# A minibinder against an ArpU family transcriptional regulator

Target, an ArpU family transcriptional regulator from the Terrabacteria group: MELFPTANRSDMQLARSLLNRYTRMRKTVDSLSARNAIGEKERLVMEEYRRKTEAVEMAVSLIMDDNVRRVMEFRFIRGNTRWGTVSRFSSITDRSVDRRIVRGVESVAETLKLIGLI

Starting design, a 65-residue minibinder: SNRELARRFIALMKKLYRLQVKRGAPGASLRNYKRHIEQAERAAAQGDIKRVVAVFRDFAQKKLV

Structure prediction before any mutation:
């Protein structure tokens, strides 16, 4: 029984883009929210990035496979490089790390599509 | 499993509720959050995982998009 929509190639590309941008967007939100005053353009960017970062965090949290979720959290939520991630998960092969990331991106895309962000 | 998935949806809704409390959201908004959580909890108790997902989707779309 399908609880989530199917992610196509375009959905996967959009999800990967949001995941890759997560750390920068999060830092932007933190920086802007710490200021006493910001302009309207800055406020609109902060609101957009807050929505996107919260959606990404929720989507990663919904990954059911613990091993996949842990890799995705380290790689994208904590903002580590692919090399740093391969080194951190050294008990499995580089190829296995890459496959977990692919499965994680698919799960994230499904969730983002479910909630209408993509 | 579908039970674990339902628990994760409900946990996320509760996390969002706590964030809205910290942000000082109006009481009407907080009551709406609680209503969605209660609906999801009732559906989960009935084993209706599709309903849990539908409640979460409605809540998330209104809040995030």
């Amino acid at each position: 029984m399908e609880l989530f929509p199917t992610a196509n190639r375009s959905d996967m590309q959009l999800a990967r883009s949001l995941l890759n941008r997560y750390t920068r967007m999060r830092k932007t939100v933190d920086s802007l929210s710490a200021r006493n005053a910001i302009g309207e353009k800055e406020r609109l960017v902060m609101e957009e990035y807050r929505r996107k970062t919260e959606a990404v965090e929720m989507a990663v949290s919904l990954i059911m496979d613990d091993n996949v979720r842990r890799v995705m959290e380290f790689r994208f939520i904590r903002g580590n490089t692919r090399w740093g991630t391969v080194s951190r998960f050294s008990s499995i092969t580089d190829r296995s790390v890459d496959r977990r990331i692919v499965r994680g991106v698919e799960s994230v895309a499904e969730t983002l599509k479910l909630i209408g962000l993509i | 499993s579908n039970r674990e998935l339902a628990r994760r949806f409900i946990a996320l809704m509760k996390k969002l509720y706590r964030l809205q409390v910290k942000r000082g959201a109006p009481g009407a908004s907080l009551r709406n959050y609680k209503r969605h959580i209660e609906q999801a909890e009732r559906a989960a108790a009935q084993g209706d995982i599709k309903r849990v997902v539908a409640v979460f989707r409605d809540f998330a779309q209104k809040k995030l998009v």

The site is a largely hydrophobic patch built from the target's helical residues A55, M58, L62, L114 and I115, extended by its loop residues M1, L3, F4, M64 and L117. Charged target residues flank it, R50, R51 and E54 on one side and D66 and R69 on the other. The binder lays its first and third helices across this surface.

Every structure and outcome here is computed, and none is measured. Each round compares a variant with the incumbent, the best design so far, from which it is made.

## The edges of the site

Round 1 is N2M, which makes the design bind the target worse in the prediction. The binder's N2, at the start of helix 1, only grazes target L3, and the methionine variant cannot be placed on the target with confidence. So light a contact does not explain the loss, and N2 stays.

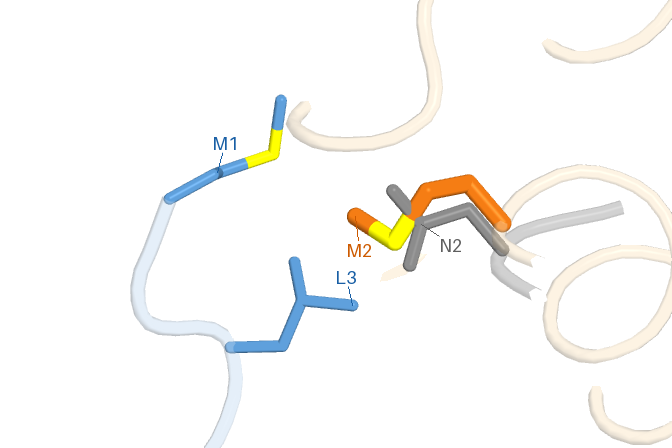
N2M beside target M1 and L3, with the old side chain in gray, the new one in orange and target residues in blue. Each close-up shows one of several predicted models, with close polar atoms joined by dashes; the text goes by what most predictions agree on, which may be fewer bonds.

Introduced into the incumbent in round 2, K22R produces a loss in predicted binding. K22, on binder helix 1, has no persistent contact with the target, and arginine keeps its charge, yet the variant has no reliable binding mode. The contacts offer no reason, and lysine is retained.

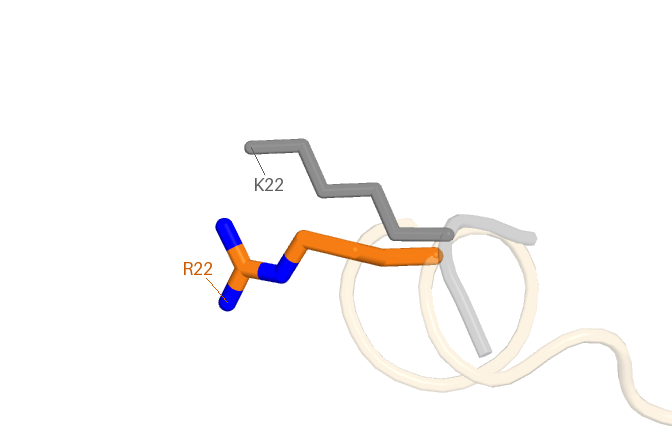
K22R, with the variant laid onto the earlier design's pose and no target residue near enough to draw.

Round 3 tries R8T with K50M, and modelled binding drops sharply. In the incumbent, R8 on helix 1 hydrogen-bonds to the backbone of target S61, lies against target M64 and forms a salt bridge with target D66, although it also approaches the positive target R69. The binder's K50, on helix 3, rests on target M1. Threonine has neither the reach nor the charge of arginine, but the variant's placement is uncertain and the blame cannot be divided. Neither mutation is kept.

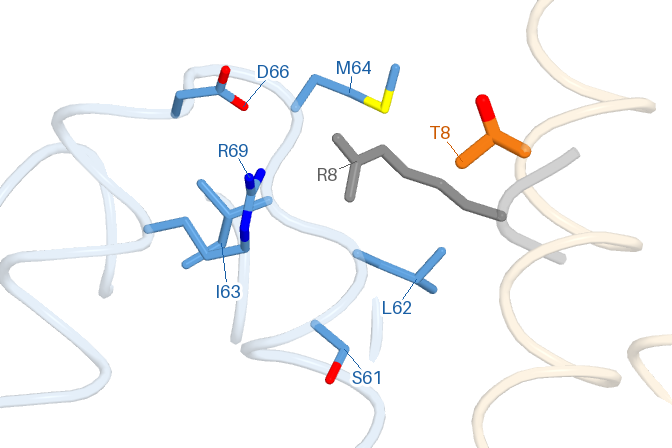
R8T among target S61, L62, I63, M64, D66 and R69.

By the model's reckoning, the V65L variant of round 4 is about as good a binder as the incumbent. The binder's terminal V65 sits against target L117, whereas leucine only brushes target R51, I115, G116 and L117. Meanwhile binder R57 gains a hydrogen bond to the backbone of target L114. Looser packing and the new bond may roughly cancel, and V65 stays.

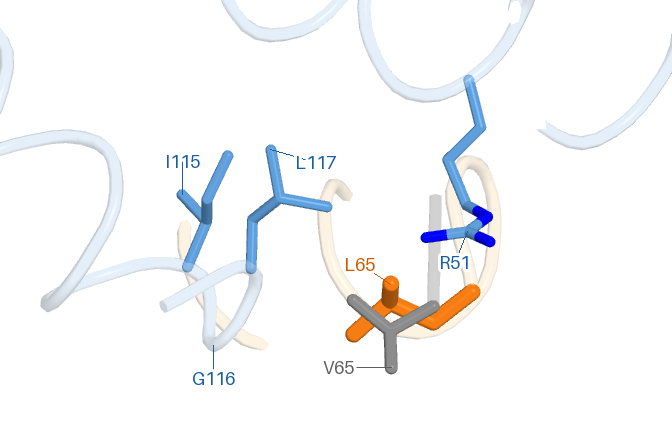
V65L near target R51, I115, G116 and L117.

After K50S and V53L in round 5, predicted affinity is greatly reduced. Both positions lie on binder helix 3, where K50 meets target M1 and V53 meets target L114, and the variant finds no convincing position on the target. Serine may be too short, or leucine the wrong shape for the space valine fills, but this pair cannot tell us which. The starting design remains the incumbent.

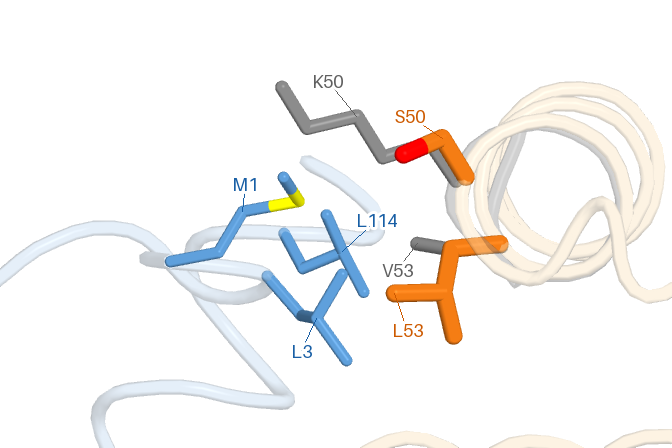
K50S and V53L with target M1, L3 and L114, the variant laid onto the earlier design's pose.

## Around target M58, E54 and I115

Round 6 combines L12A with K50R, which makes the design bind better in the model. On binder helix 1, L12 lies against target M58 and L62, while alanine only just reaches M58. At binder position 50, arginine keeps the contact with target M1.

The surrounding packing shifts as well. Binder R8 moves from target M64 to target L62, binder L19 meets target E54, and binder R23 meets the target's own R50, while binder L64 leaves target M58. A smaller residue at position 12 may let helix 1 settle differently, though neither mutation is tested alone. Both are carried forward.

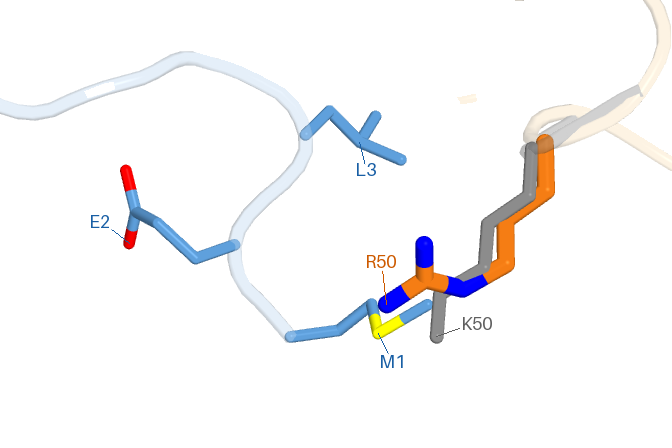
K50R beside target M1, E2 and L3.

In round 7, putting R23K into the new incumbent produces a loss in computed binding. R23, on binder helix 1, forms a salt bridge with target E54 and lies along target R50 despite their like charges. Lysine holds on to neither, and binder R8 also loses target L62 and its hydrogen bond to the target S61 backbone. A positive charge alone seems insufficient at position 23, and the lysine is dropped.

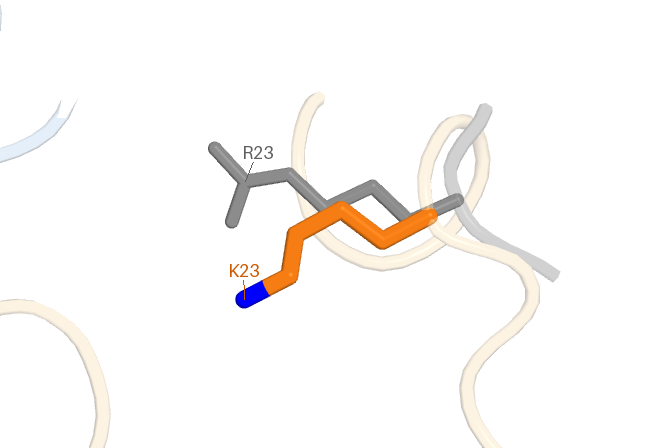
R23K, with the old binder laid onto the new pose and no target residue near enough to draw.

Round 8 tries Q61W, and binding drops, per the model. Q61, on binder helix 3, both rests on target I115 and hydrogen-bonds to its backbone, whereas tryptophan merely skims target I115 and G116. Binder R57 gains a bond to the target L114 backbone, but binder L19, F56 and V65 lose their contacts with target E54, L114 and G116, respectively. A slim polar side chain probably suits this helix end better than a bulky ring. Q61 stays.

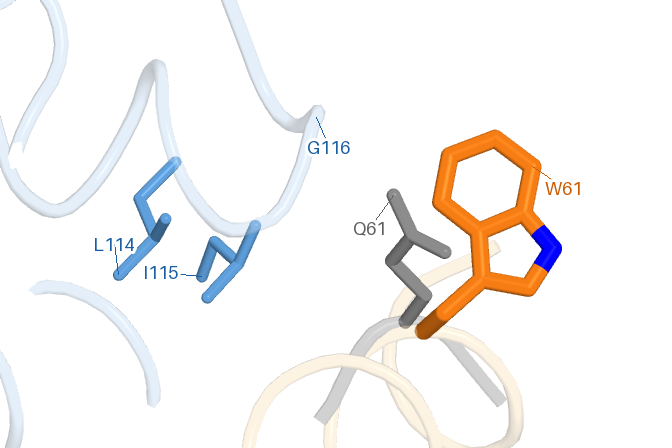
Q61W beside target L114, I115 and G116.

By the model's reckoning, the R23H variant of round 9 is a stronger binder than the incumbent. Histidine still lies against target R50 and replaces the salt bridge to target E54 with a hydrogen bond. Being mostly neutral, it plausibly avoids the repulsion that arginine faces while keeping the partners that lysine loses. Elsewhere, binder L5 leaves target F4, and binder R8 trades target S61 and L62 for target M64. H23 is carried forward.

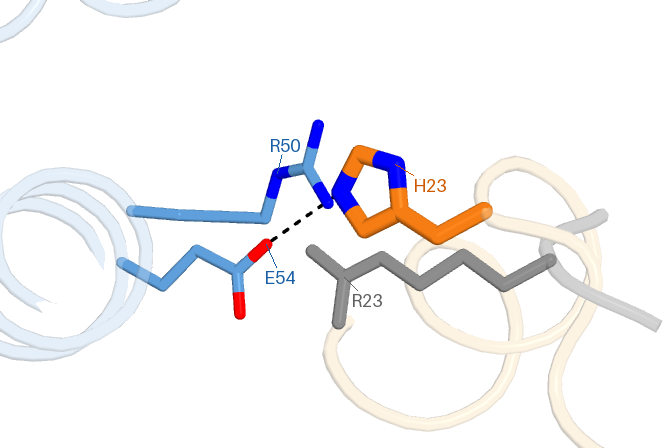
R23H with target R50 and E54.

## Helix 3 and the binder's C-terminus

Predicted affinity after F56L, in round 10, is greatly reduced. The binder's F56 sits in the middle of the hydrophobic patch, touching target M58, L62, L114 and I115, and with leucine there is no trustworthy pose. Leucine is also hydrophobic, so what it lacks is probably the ring's breadth to span the patch. F56 stays.

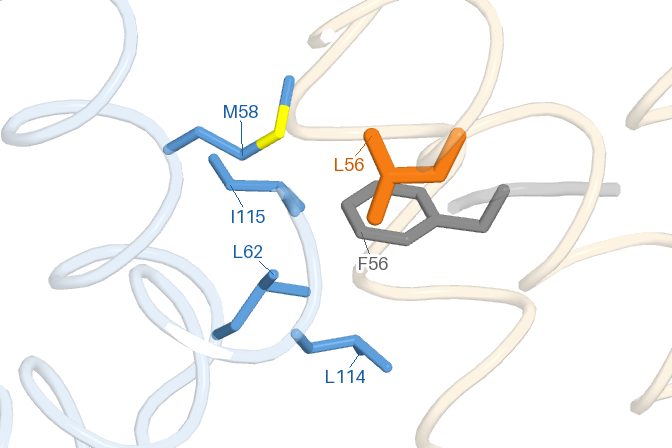
F56L among target M58, L62, L114 and I115.

Round 11 pairs L64Y with V65W, which makes the design bind far worse in the prediction. Binder L64 nestles against target E54, A55 and I115, while tyrosine only grazes target R51 and E54. Binder V65 covers target I115, G116 and L117, of which tryptophan keeps just I115. Binder Q61 also loses its bond to the target I115 backbone, and binder R8 exchanges packing on target M64 for a bond to the target I63 backbone. One or both rings may be too large for this corner, and neither is kept.

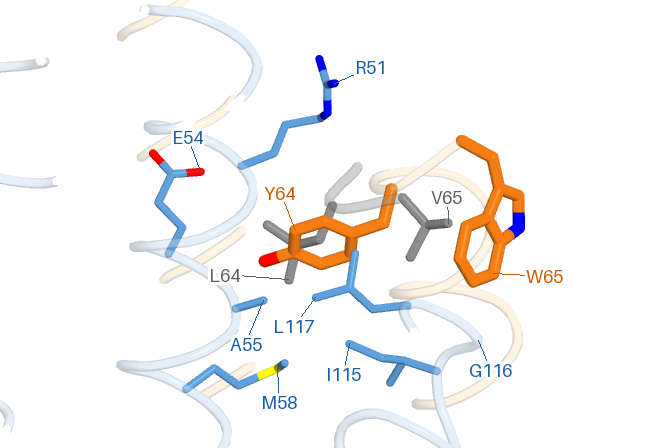
L64Y and V65W with target R51, E54, A55, M58, I115, G116 and L117.

Introduced in round 12, K63V produces a large gain in predicted binding. Lysine and valine alike make only glancing contact with target R51 from this position on binder helix 3, so the contacts do not explain the gain. Removing a positive charge near that arginine might help, but this is conjecture. V63 joins the incumbent.

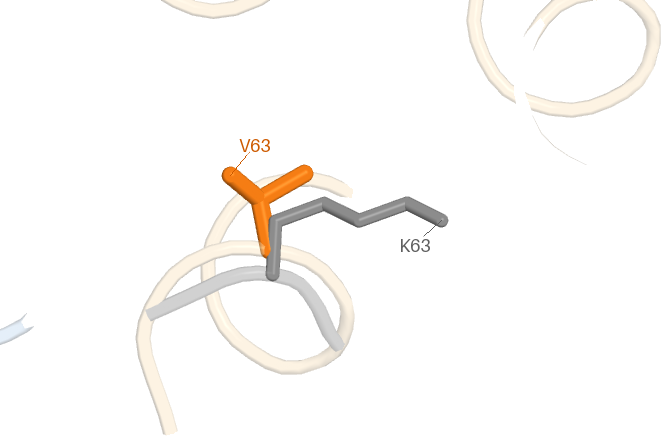
K63V, with no target residue near enough to draw.

Round 13 tries L64N, and modelled binding falls steeply. In this incumbent, L64 fits against target R51, E54, A55 and I115. Asparagine scarcely reaches target R51 and I115, the neighbouring binder V65 loses target I115 and L117, and binder E4 comes close to the like-charged target D66. The recess presumably favors an aliphatic side chain that can cover its nonpolar surface, including the carbon stems of the charged residues. L64 stays.

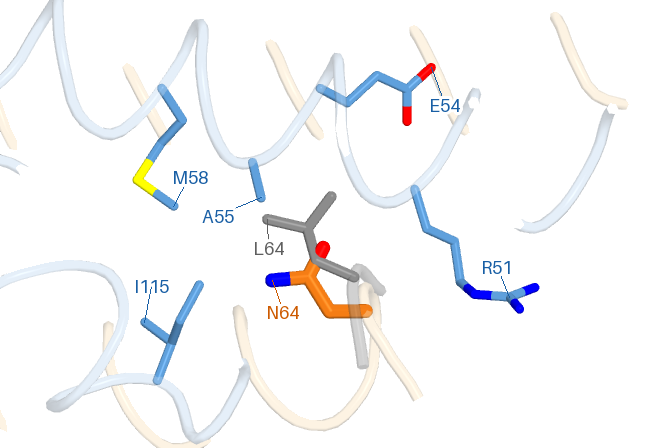
L64N among target R51, E54, A55, M58 and I115.

## Helix 1 and the charged flanks

The variant of round 14, R8A with F9I, is a stronger binder than the incumbent by the model's reckoning. Binder A8 keeps the contact with target M64, shedding both the salt bridge to target D66 and the closeness to the positive target R69. Binder I9 keeps target L62 but gives up target F4, which binder V53 now touches. The arginine's attraction and repulsion may largely offset each other, making it cheap to lose. The gain belongs to the pair, and both are carried forward.

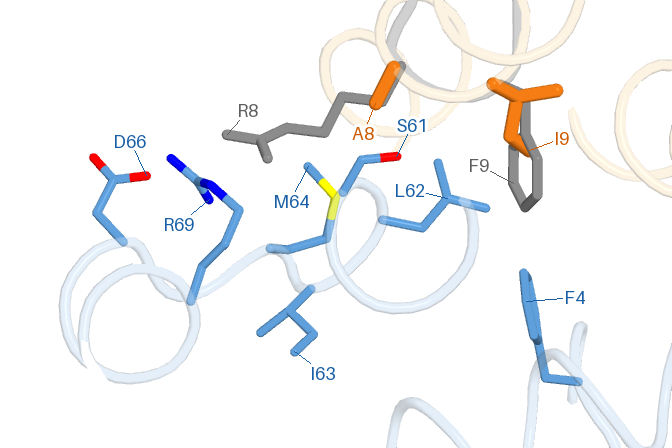
R8A and F9I with target F4, S61, L62, I63, M64, D66 and R69.

After N2H and A8R in round 15, computed affinity is essentially unchanged. Binder H2 brushes target L3 just as asparagine does. The restored R8 recovers its bond to the target S61 backbone and its salt bridge to target D66, along with its proximity to target R69, and binder E4 now meets target M64. Unless the histidine masks a benefit, those polar contacts add little overall. The incumbent keeps N2 and A8.

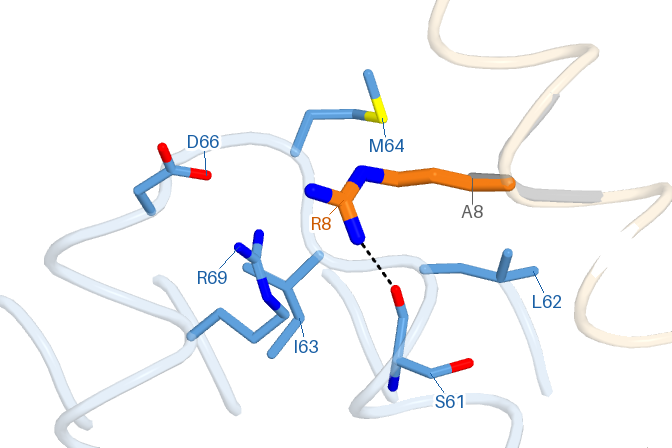
A8R among target S61, L62, I63, M64, D66 and R69.

Round 16 brings Q20E with H23R, and the design is predicted to bind much as before. Binder Q20 hardly reaches target E54, whereas glutamate forms a salt bridge with target R50 at the price of sitting near the negative E54. Binder R23 lacks histidine's hydrogen bond and puts a positive charge back against target R50, while binder L64 loses target R51. The new bridge may compensate for these costs. Q20 and H23 stay.

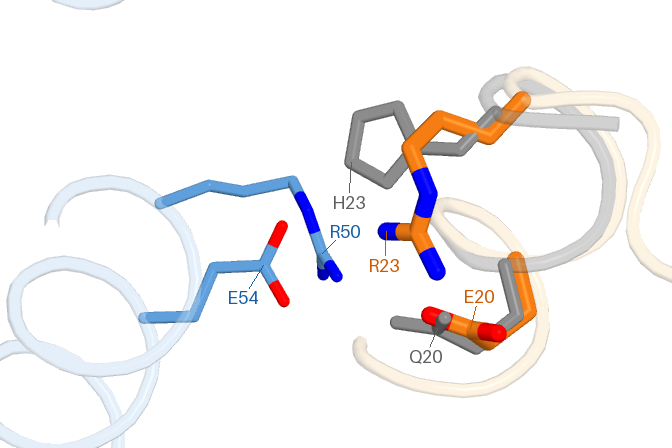
Q20E and H23R facing target R50 and E54.

## Along the face of helix 3

Introduced in round 17, R50G in the binder produces no real change in predicted binding. The arginine now rests on target L3, which glycine only just touches, and binder V65 loses target G116. Since the whole side chain can go, it appears to contribute little in this background. The incumbent keeps its R50.

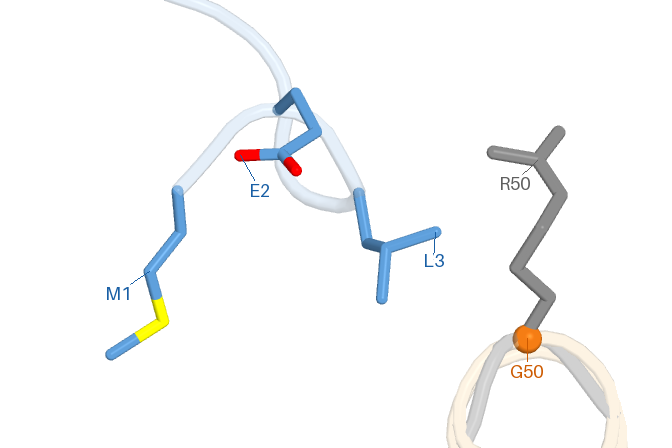
Binder R50G beside target M1, E2 and L3.

Round 18 tries F56Y, and binding drops in the model. Tyrosine reaches the same target residues as phenylalanine, M58, L62, L114 and I115, but binder L64 loses target R51 and binder V65 loses target G116. The ring seems to preserve the fit that leucine cannot, while the hydroxyl probably pays a price for entering nonpolar surroundings. F56 is retained.

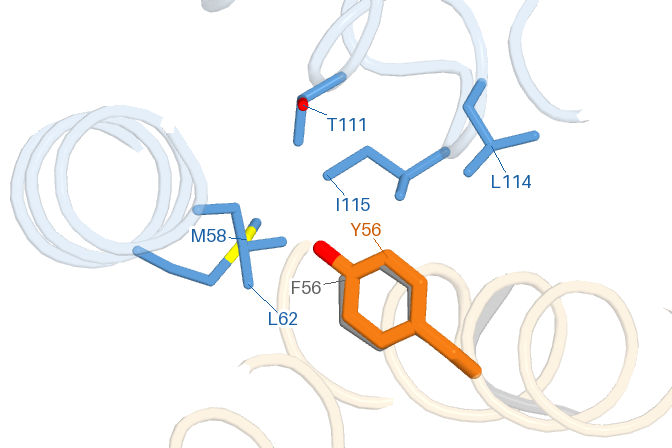
F56Y among target M58, L62, T111, L114 and I115.

Predicted affinity after A60Q, in round 19, is greatly reduced. The binder's A60 sets its methyl group against target I115, and the glutamine variant has no well-defined position on the target. Helix 3 probably runs too close to the target here to admit a long polar side chain. A60 stays.

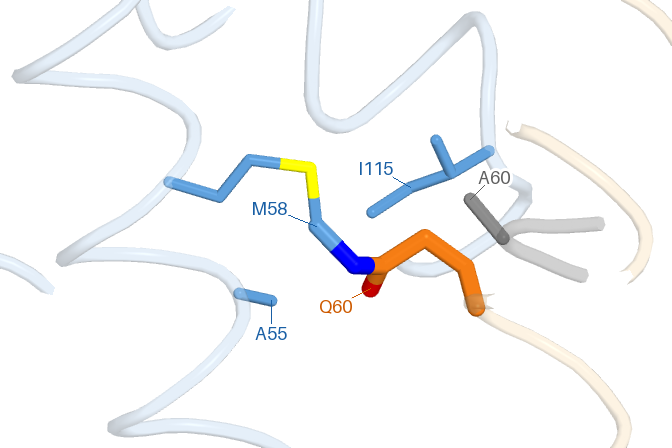
A60Q beside target A55, M58 and I115.

## The whole interface

The best design of the series is the incumbent from round 14, carrying R8A, F9I, L12A, R23H, K50R and K63V. It is predicted to bind far better than the starting design, and its interface is modelled with confidence.

Its sequence: SNRELARAIIAAMKKLYRLQVKHGAPGASLRNYKRHIEQAERAAAQGDIRRVVAVFRDFAQKVLV

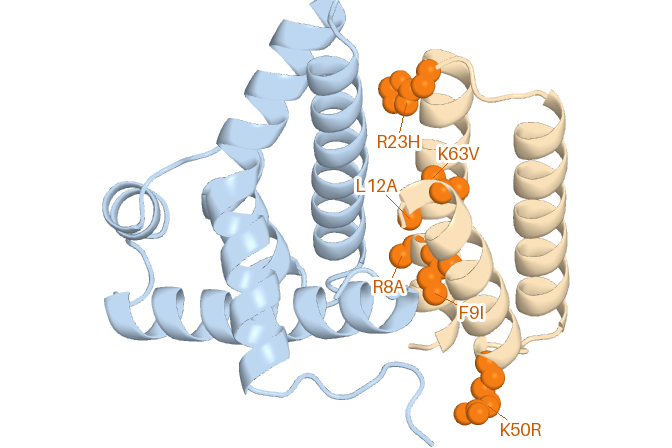
The whole final complex, with the target in pale blue, the binder in pale orange and the side chains that differ from the start as orange spheres.

The predictions favor a binder whose third helix fits closely over the target's hydrophobic patch. They prefer phenylalanine at binder position 56, spanning target M58, L62, L114 and I115, a small alanine at 60, and glutamine at 61 beside target I115. Leucine is favored at binder position 64, against target R51, E54, A55 and I115, followed by a modest aliphatic residue, valine or leucine, at 65. Binder I49, V53 and R57 extend this face over target L3, F4 and L114, though none is tested alone. Valine is strongly preferred to lysine at binder position 63, for reasons the contacts do not show.

On helix 1, the predictions favor histidine at 23, which can hydrogen-bond to target E54 without pressing a positive charge against target R50. The rest of that face is nonpolar, with binder L5 and A8 on target M64, I9 on target L62, L16 on target M58 and L19 on target E54. The support for binder A8, I9 and A12 comes only from paired mutations.

The changes to avoid, on these predictions, are a smaller or more polar residue at binder position 56, a long polar one at 60, asparagine at 64, lysine at 23, and bulky rings at 61 or at 64 and 65 together. Even the peripheral N2M and K22R are disfavored, without a clear cause. Variants that add salt bridges on the flanks show no net predicted gain, perhaps because each target charge they reach has an opposite one beside it.